# Minibinder mutants against RecX

The target is the regulatory protein RecX from Pseudomonadota.

Target sequence: MTLDHARELIRTQLQFGSGYNRHAVRLILGEIQREHGRGAVDDVIRELDLEKFFGLQPGQDFSGTGR

Starting binder: DLLSKYVYFIIPLDPDPGNQIVIIVPKEKEEEARKFLIKILEKNRDSDKELYERLPNNKEAKEIYEFFDKQFKELKAQ

The two are predicted to dock like this:
Amino acid sequence: MTLDHARELIRTQLQFGSGYNRHAVRLILGEIQREHGRGAVDDVIRELDLEKFFGLQPGQDFSGTGR
Amino acid sequence: DLLSKYVYFIIPLDPDPGNQIVIIVPKEKEEEARKFLIKILEKNRDSDKELYERLPNNKEAKEIYEFFDKQFKELKAQ
């Protein structure tokens, strides 16, 4: 999954405001981390404001998500 | 009466029991709101389907897709 596509999948979940489908967002971030690395996860969290929507933090580890 | 002036849509946030928001709209806007919510829920369900297809052995991905597919279908059937 490309970073652009992963961002789109997450952005879709933001339309209802904070908290919507948080488990899917965490699974997608796990895929980003495995495929693109931790830096890419942090970029997505900052760009999409996922701290606001889900309380997710840059530097957080998602290697266990989806396992 | 107040019940006749407004319509309520219950939107579950995840499969966890009771984790939901309520969207309240004037009754004259019910069909406009329903069509909008159906479009959003469909796109979100399609996103969950893709995630499950990429993680076919992931029980959580399957449960997420099935849950939100059900929510979409229930709203559409109203």

All structures and binding outcomes here are computed predictions, not laboratory measurements.

## 1. Position 47

The first mutant changes binder serine 47 to threonine. In helix 1, the serine hydrogen-bonds to target Gln13.

The threonine variant is predicted to bind more avidly than the starting design, and becomes the incumbent, the best design so far. It keeps the hydrogen bond and also packs against target Leu9, probably through its extra methyl group.

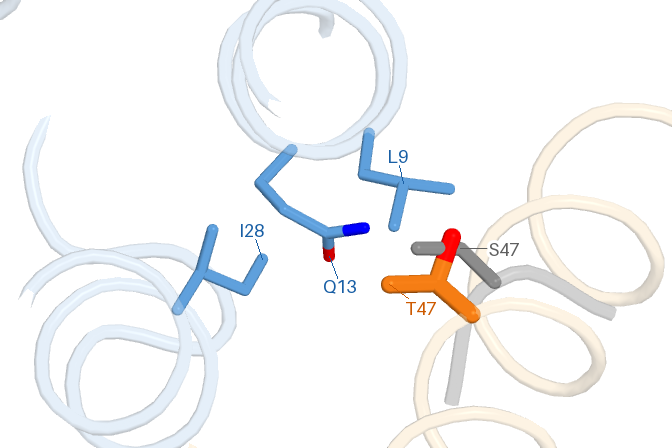
Serine 47 to threonine near target Leu9, Gln13 and Ile28, with the old side chain gray, the new one orange and target residues blue. The close-ups each come from a single predicted structure, whose polar contacts are dashed; the text goes by what most predictions agree on, which may be fewer bonds.

## 2. Position 51

Leucine 51 to tryptophan replaces a helix 1 residue resting on target Ala24 and Ile28.

Relative to the incumbent, this makes a far poorer predicted binder, and the mutation is dropped. No reliable bound arrangement emerges. The indole ring may be too large for a hydrophobic patch that accommodates leucine.

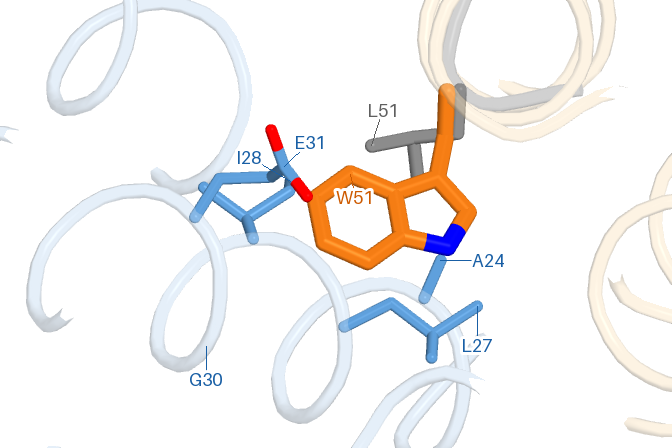
Leucine 51 to tryptophan, overlaid on the earlier pose, near target Ala24, Leu27, Ile28 and Glu31.

## 3. Position 59

Lysine 59 to alanine shortens a helix 2 side chain that only grazes target Arg67.

I read the prediction as a non-event for binding, so the incumbent stays. Alanine makes no consistent target contact, and the lysine apparently contributes little.

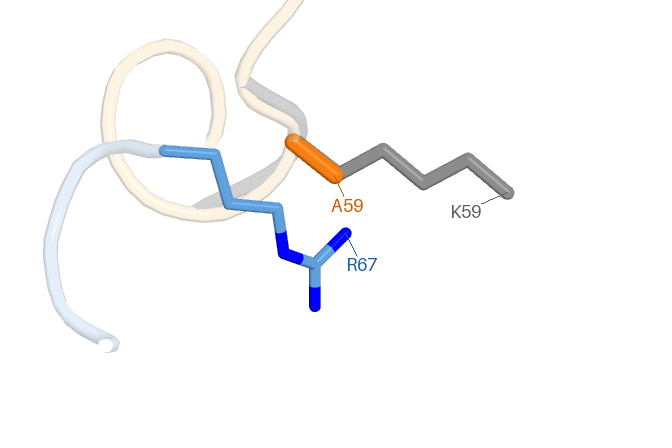
Lysine 59 to alanine near target Arg67.

## 4. Positions 47 and 68

This mutant pairs threonine 47 to alanine with phenylalanine 68 to tryptophan. The threonine contacts target Leu9 and Gln13; the phenylalanine, in helix 2, lies against target Tyr20 and Asn21.

Under these mutations, predicted affinity goes up, and both enter the incumbent. Ala47 packs on target Thr12. Trp68 reaches target Phe16 and both packs against and hydrogen-bonds to Asn21, while the binder's loop at 13–15 rearranges its contacts. A larger ring carrying an NH donor plausibly suits this partly polar site, though either mutation could be responsible.

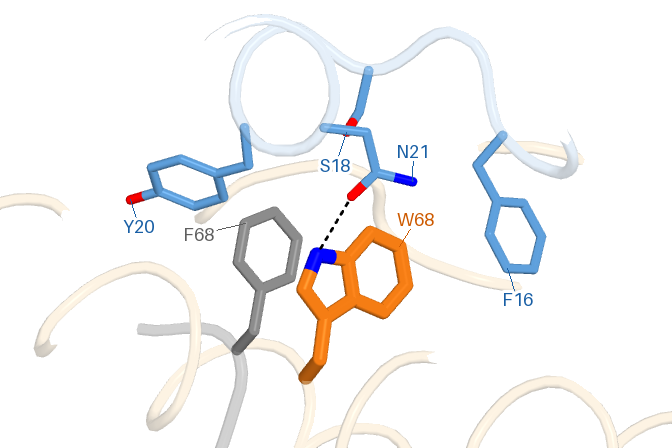
Phenylalanine 68 to tryptophan near target Phe16, Ser18, Tyr20 and Asn21.

## 5. Positions 58 and 68

Asparagine 58 to serine comes with tryptophan 68 to phenylalanine. The loop asparagine brushes target Leu27, Gly66 and Arg67, while the tryptophan engages target Phe16 and Asn21.

The pair tends to worsen modelled binding greatly and is set aside. Ser58 just grazes target Gly66. Phe68 returns to target Tyr20 and Asn21, without the hydrogen bond or the Phe16 contact. I suspect the missing indole, but the effects are not separated.

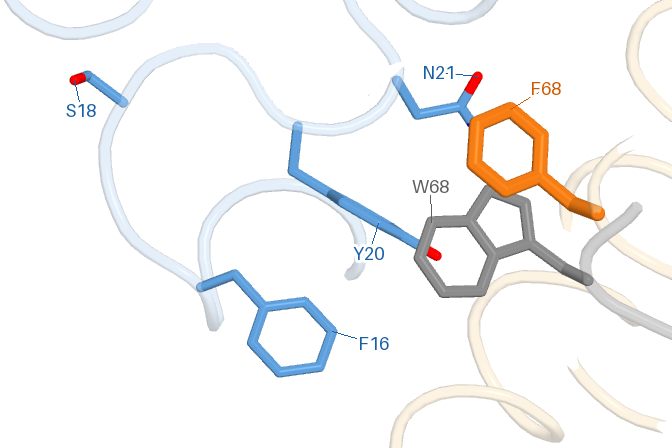
Tryptophan 68 to phenylalanine near target Phe16, Ser18, Tyr20 and Asn21.

## 6. Positions 43 and 64

The mutations are lysine 43 to threonine and isoleucine 64 to leucine. The helix 1 lysine lies on target Thr12, and the helix 2 isoleucine on target Tyr20, His23 and Ala24.

Predicted binding drops steeply, and neither is kept. Thr43 still meets target Thr12, but Leu64 loses target Tyr20, as do binder Asp14 and Pro15. Side-chain branching may matter at 64, although position 43 could share the blame.

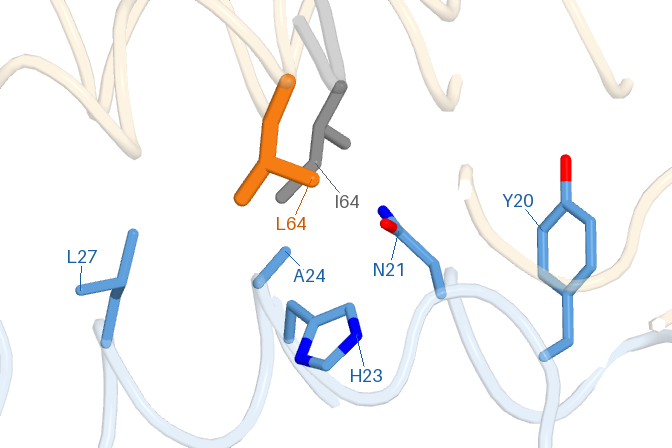
Isoleucine 64 to leucine near target Tyr20, His23 and Ala24.

## 7. Position 68

Tryptophan 68 to threonine, made alone, removes the ring that contacts target Phe16 and Asn21.

This variant is expected to bind less avidly than the incumbent, so tryptophan stays. Threonine scarcely reaches target Tyr20 and Asn21. It seems too short to supply the indole's packing or hydrogen bond.

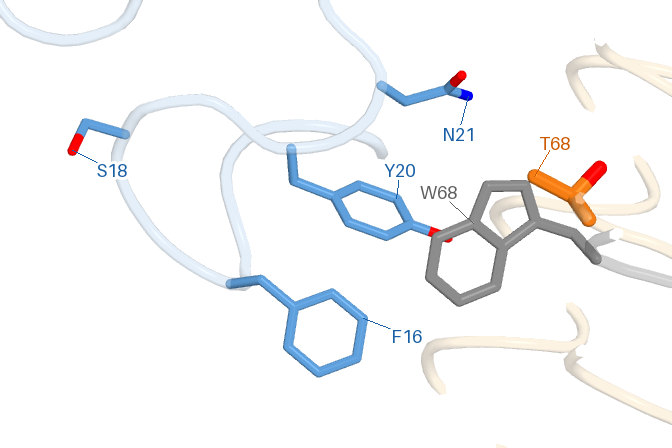
Tryptophan 68 to threonine near target Phe16, Ser18, Tyr20 and Asn21.

## 8. Positions 15 and 58

Proline 15 to lysine accompanies asparagine 58 to serine. Both sit in loops, the proline against target Tyr20 and the asparagine loosely beside target Leu27, Gly66 and Arg67.

Together they make a better predicted binder, which becomes the incumbent. Lys15 keeps the target Tyr20 contact, and Ser58 settles on target Gly66. Binder Leu13 gains a backbone-to-backbone hydrogen bond with Tyr20, and binder Asn19 bonds to target Ser18. Removing the rigid proline may let the loop fit more closely, though neither mutation is tested alone.

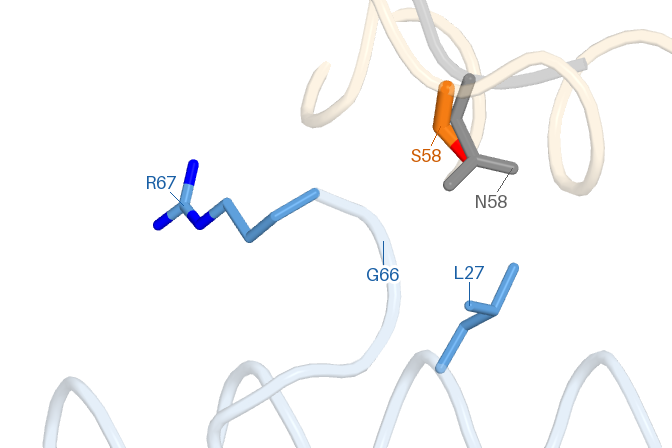
Asparagine 58 to serine near target Leu27, Gly66 and Arg67.

## 9. Position 61

Alanine 61 to tyrosine enlarges a helix 2 residue in faint contact with target Leu27.

As I see it, this is a large predicted loss for binding, and alanine stays. The model finds no dependable placement for the binder, suggesting there is no room here for a ring.

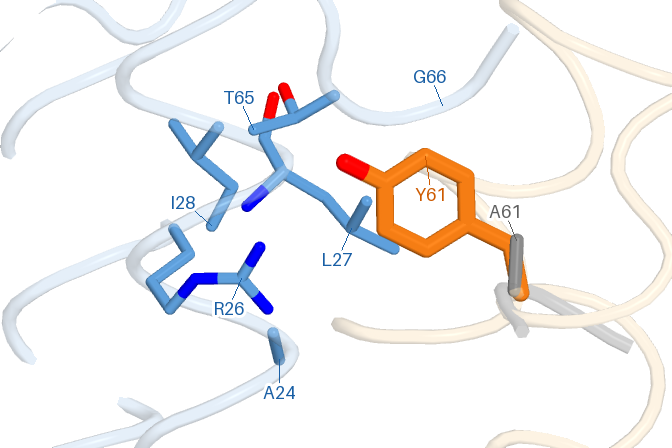
Alanine 61 to tyrosine, overlaid on the earlier pose, near target Ala24, Arg26, Leu27 and Gly66.

## 10. Positions 47 and 67

Alanine 47 to valine is combined with phenylalanine 67 to tryptophan. The alanine touches target Thr12, and the helix 2 phenylalanine touches target Tyr20.

Computed affinity goes down, and the incumbent stands. Val47 adds target Leu9 and Trp67 stays on Tyr20, but binder Leu13 loses its backbone bond to that tyrosine. Extra bulk at either position may displace the loop.

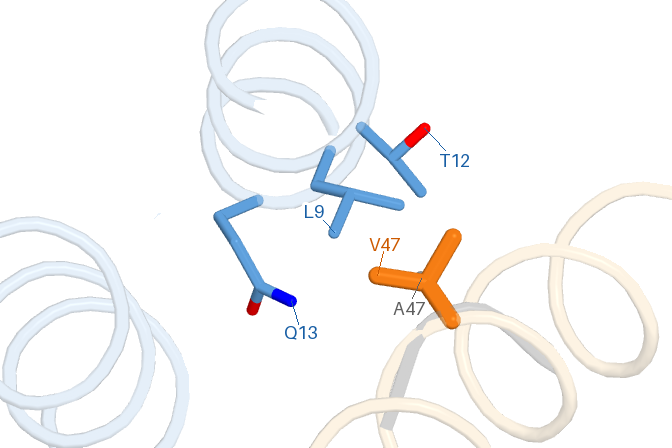
Alanine 47 to valine near target Leu9, Thr12 and Gln13.

## 11. Positions 47 and 51

Alanine 47 to leucine and leucine 51 to alanine swap side chains along helix 1. Ala47 rests on target Thr12, and Leu51 on target Ala24, Leu27 and Ile28.

The swap tends to weaken predicted binding severely and is discarded. No trustworthy complex results. It may crowd position 47, leave a cavity at 51, or both.

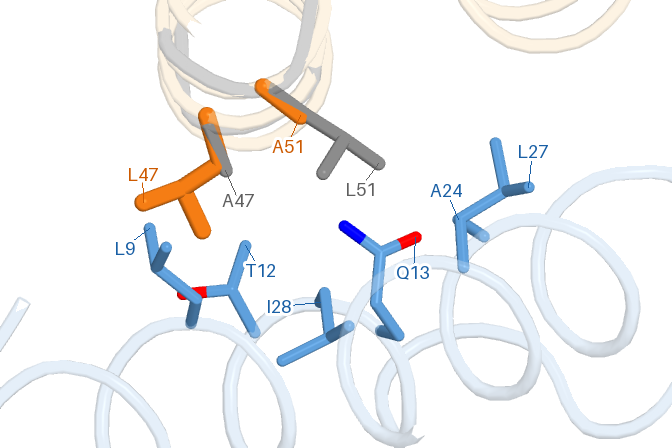
Leucine 51 to alanine and alanine 47 to leucine, overlaid on the earlier pose, near target Leu9, Thr12, Ala24, Leu27 and Ile28.

## 12. Positions 60 and 68

Glutamate 60 to aspartate joins tryptophan 68 to phenylalanine. The helix 2 glutamate forms a salt bridge with target Arg26 and packs on Leu27; the tryptophan contacts target Phe16 and Asn21.

Expected binding falls sharply, so both are rejected. Asp60 keeps the charge but turns to target His23, perhaps too short to reach Arg26. Phe68 preserves the packing without the hydrogen bond. Either loss could matter.

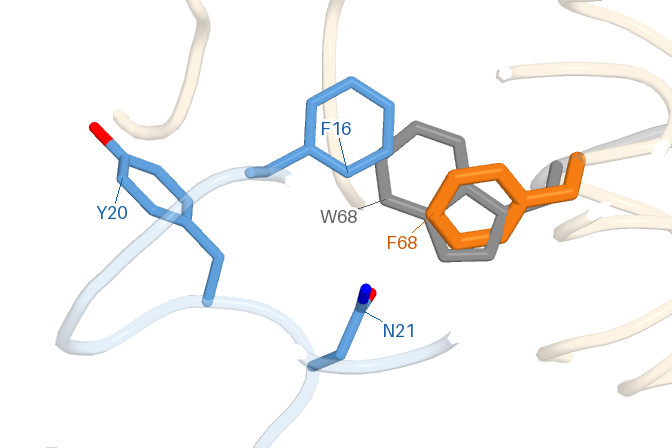
Tryptophan 68 to phenylalanine near target Phe16, Tyr20 and Asn21.

## 13. Positions 13 and 44

This mutant carries leucine 13 to aspartate and asparagine 44 to tyrosine. The loop leucine packs on target Phe16 and bonds to Tyr20's backbone. The helix 1 asparagine hydrogen-bonds to target Gln15 and Asn21 and touches Phe16.

The variant is predicted to bind less avidly than the incumbent and goes no further. Asp13 moves to target Ser18 and Gly19. Tyr44 packs on target Thr12, Phe16 and Asn21, trading the old hydrogen bonds for one to Phe16's backbone. These contacts apparently fail to compensate for those surrendered.

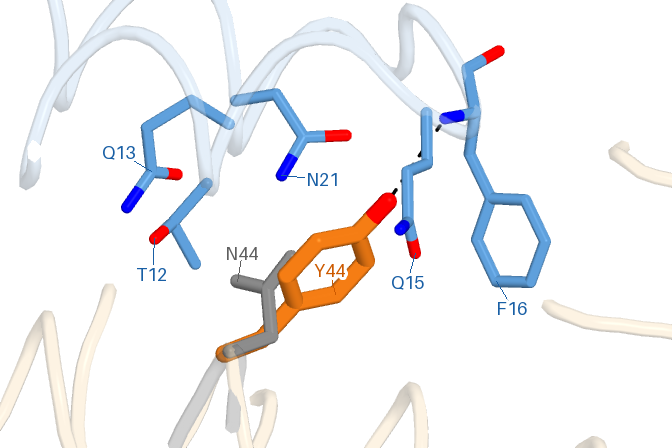
Asparagine 44 to tyrosine near target Thr12, Gln15, Phe16 and Asn21.

## 14. Positions 14 and 51

Aspartate 14 to leucine comes with leucine 51 to tryptophan. The loop aspartate lies against target Gly19 and Tyr20, and the leucine against target Ala24, Leu27 and Ile28.

The result is a much poorer predicted binder, and the incumbent remains. No credible docking appears. Trp51 alone has the same effect in mutant 2, so little can be inferred about position 14.

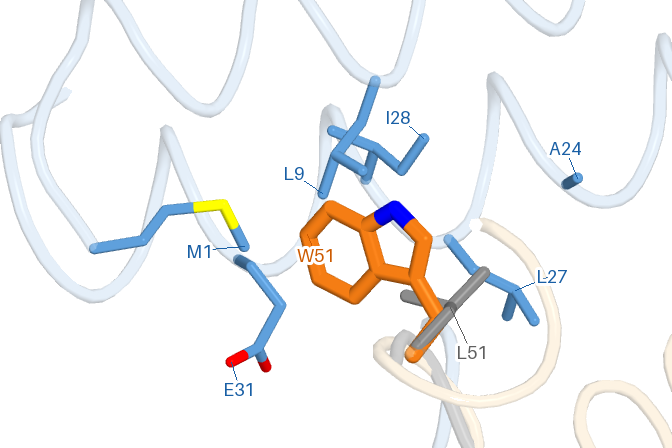
Leucine 51 to tryptophan, overlaid on the earlier pose, near target Ala24, Leu27, Ile28 and Glu31.

## 15. Positions 43 and 47

Lysine 43 to leucine and alanine 47 to phenylalanine replace helix 1 residues that both touch target Thr12.

I take this as a heavy loss for modelled binding, and neither is retained. Leu43 stays on Thr12, and Phe47 spreads across target Glu8, Leu9 and Thr12, but binder Ile40 loses target Gln15. The ring may wedge the helices apart, though losing the lysine could also hurt.

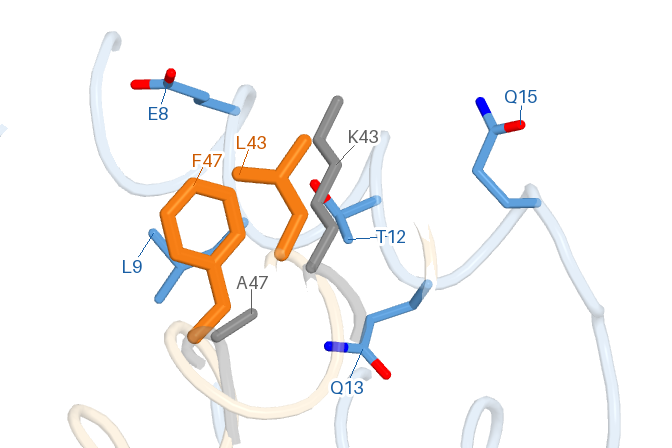
Alanine 47 to phenylalanine and lysine 43 to leucine near target Glu8, Leu9, Thr12 and Gln15.

## 16. Position 13

Leucine 13 to phenylalanine alters the loop residue that packs on target Phe16 and bonds to Tyr20's backbone.

Predicted affinity goes down a long way, and leucine stays. Phe13 retains a backbone bond but leaves target Phe16, while binder Asp14 and Lys15 lose target Tyr20. Like aspartate earlier, phenylalanine seems unable to reproduce leucine's fit.

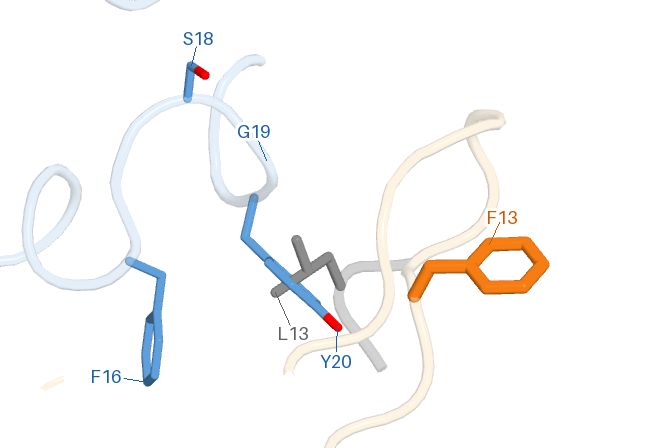
Leucine 13 to phenylalanine near target Phe16, Ser18, Gly19 and Tyr20.

## 17. Position 60

Consider glutamate 60 to asparagine, at the residue that pairs with target Arg26 and leans on Leu27.

It tends to worsen computed binding substantially and is not adopted. Asn60 hydrogen-bonds to target His23, the binder shifts, and its Leu13 loses the backbone bond to target Tyr20. Aspartate also misses Arg26, so reach probably matters as well as charge.

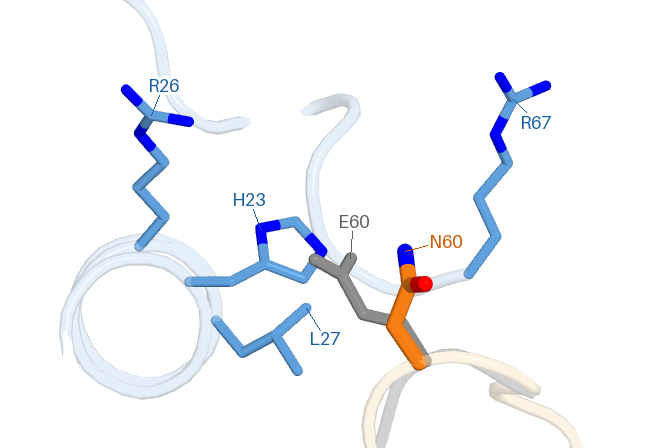
Glutamate 60 to asparagine near target His23, Arg26 and Leu27.

## 18. Position 54

Arginine 54 to glutamine changes a helix 1 residue packed against target Met1.

Predicted binding drops, and arginine is kept. Gln54 still touches Met1, while binder Asn19, Asn44 and Ser58 lose contacts elsewhere. The local contacts do not explain the result.

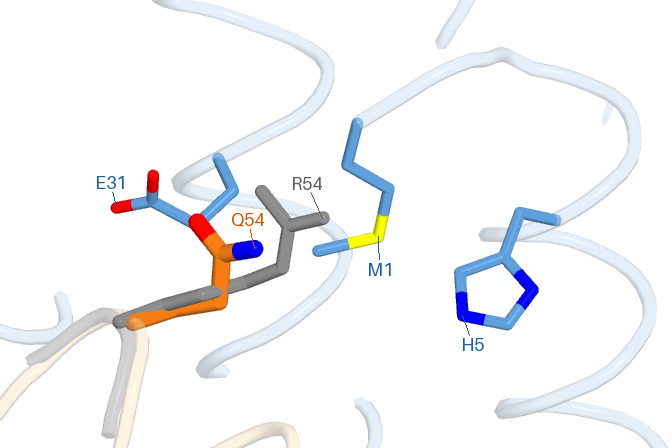
Arginine 54 to glutamine near target Met1, His5 and Glu31.

## 19. Position 44

Asparagine 44 to arginine lengthens the side chain that bonds to target Gln15 and Asn21 and packs on Phe16.

This variant is predicted to bind far less avidly, leaving the incumbent in place. Arg44 hydrogen-bonds to target Gln13, Asn21 and the backbone of Thr12 and Gln15. However, it leaves Phe16, and binder Ile40 loses both its packing on Gln15 and, as in the Tyr44 mutant, its backbone bond to that residue. A large residue here probably disturbs the neighboring fit.

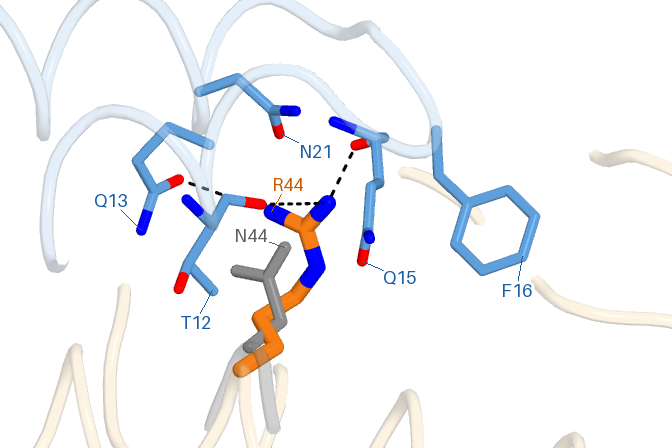
Asparagine 44 to arginine near target Thr12, Gln13, Gln15, Phe16 and Asn21.

## What the predictions favor

The best design is mutant 8, with a confidently modelled interface and far better predicted binding than the start. Its net changes are proline 15 to lysine, serine 47 to alanine, asparagine 58 to serine and phenylalanine 68 to tryptophan.

Final binder: DLLSKYVYFIIPLDKDPGNQIVIIVPKEKEEEARKFLIKILEKNRDADKELYERLPNSKEAKEIYEFWDKQFKELKAQ

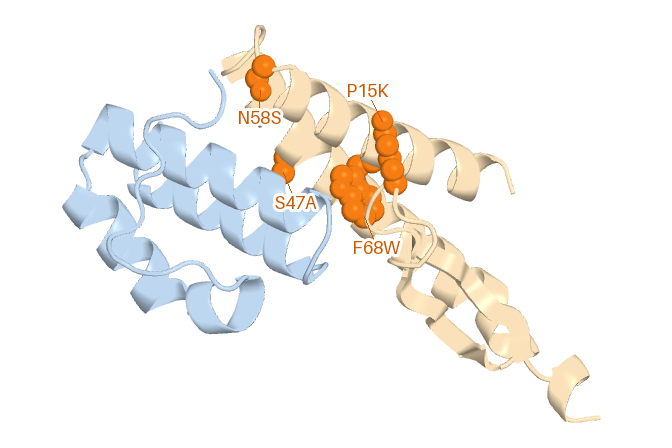
The final complex, with the target pale blue, the binder pale orange and side chains that differ from the start as orange spheres.

The predictions favor a hydrophobic surround for target Phe16, supplied by binder Ile11, Leu13, Ile21, Ile40, Leu41 and Trp68. Target Asn21 takes hydrogen bonds from that tryptophan and from a compact amide, Asn44. Target Tyr20 is held by the binder's 13–15 loop, Ile64 and Phe67. Binder position 51 suits a leucine against target Ala24, Leu27 and Ile28, and position 60 a glutamate long enough to reach target Arg26. Arginine is preferred to glutamine at binder 54, while 59 tolerates alanine.

The models favor small residues at binder 47 and 61, though the evidence against bulk at 47 comes only from paired mutations. They argue against large side chains at 44, tryptophan at 51, phenylalanine at 13, and shortening 60 or 68. Added contacts are a poor guide when they cost the fit around target Gln15, Phe16 and Tyr20.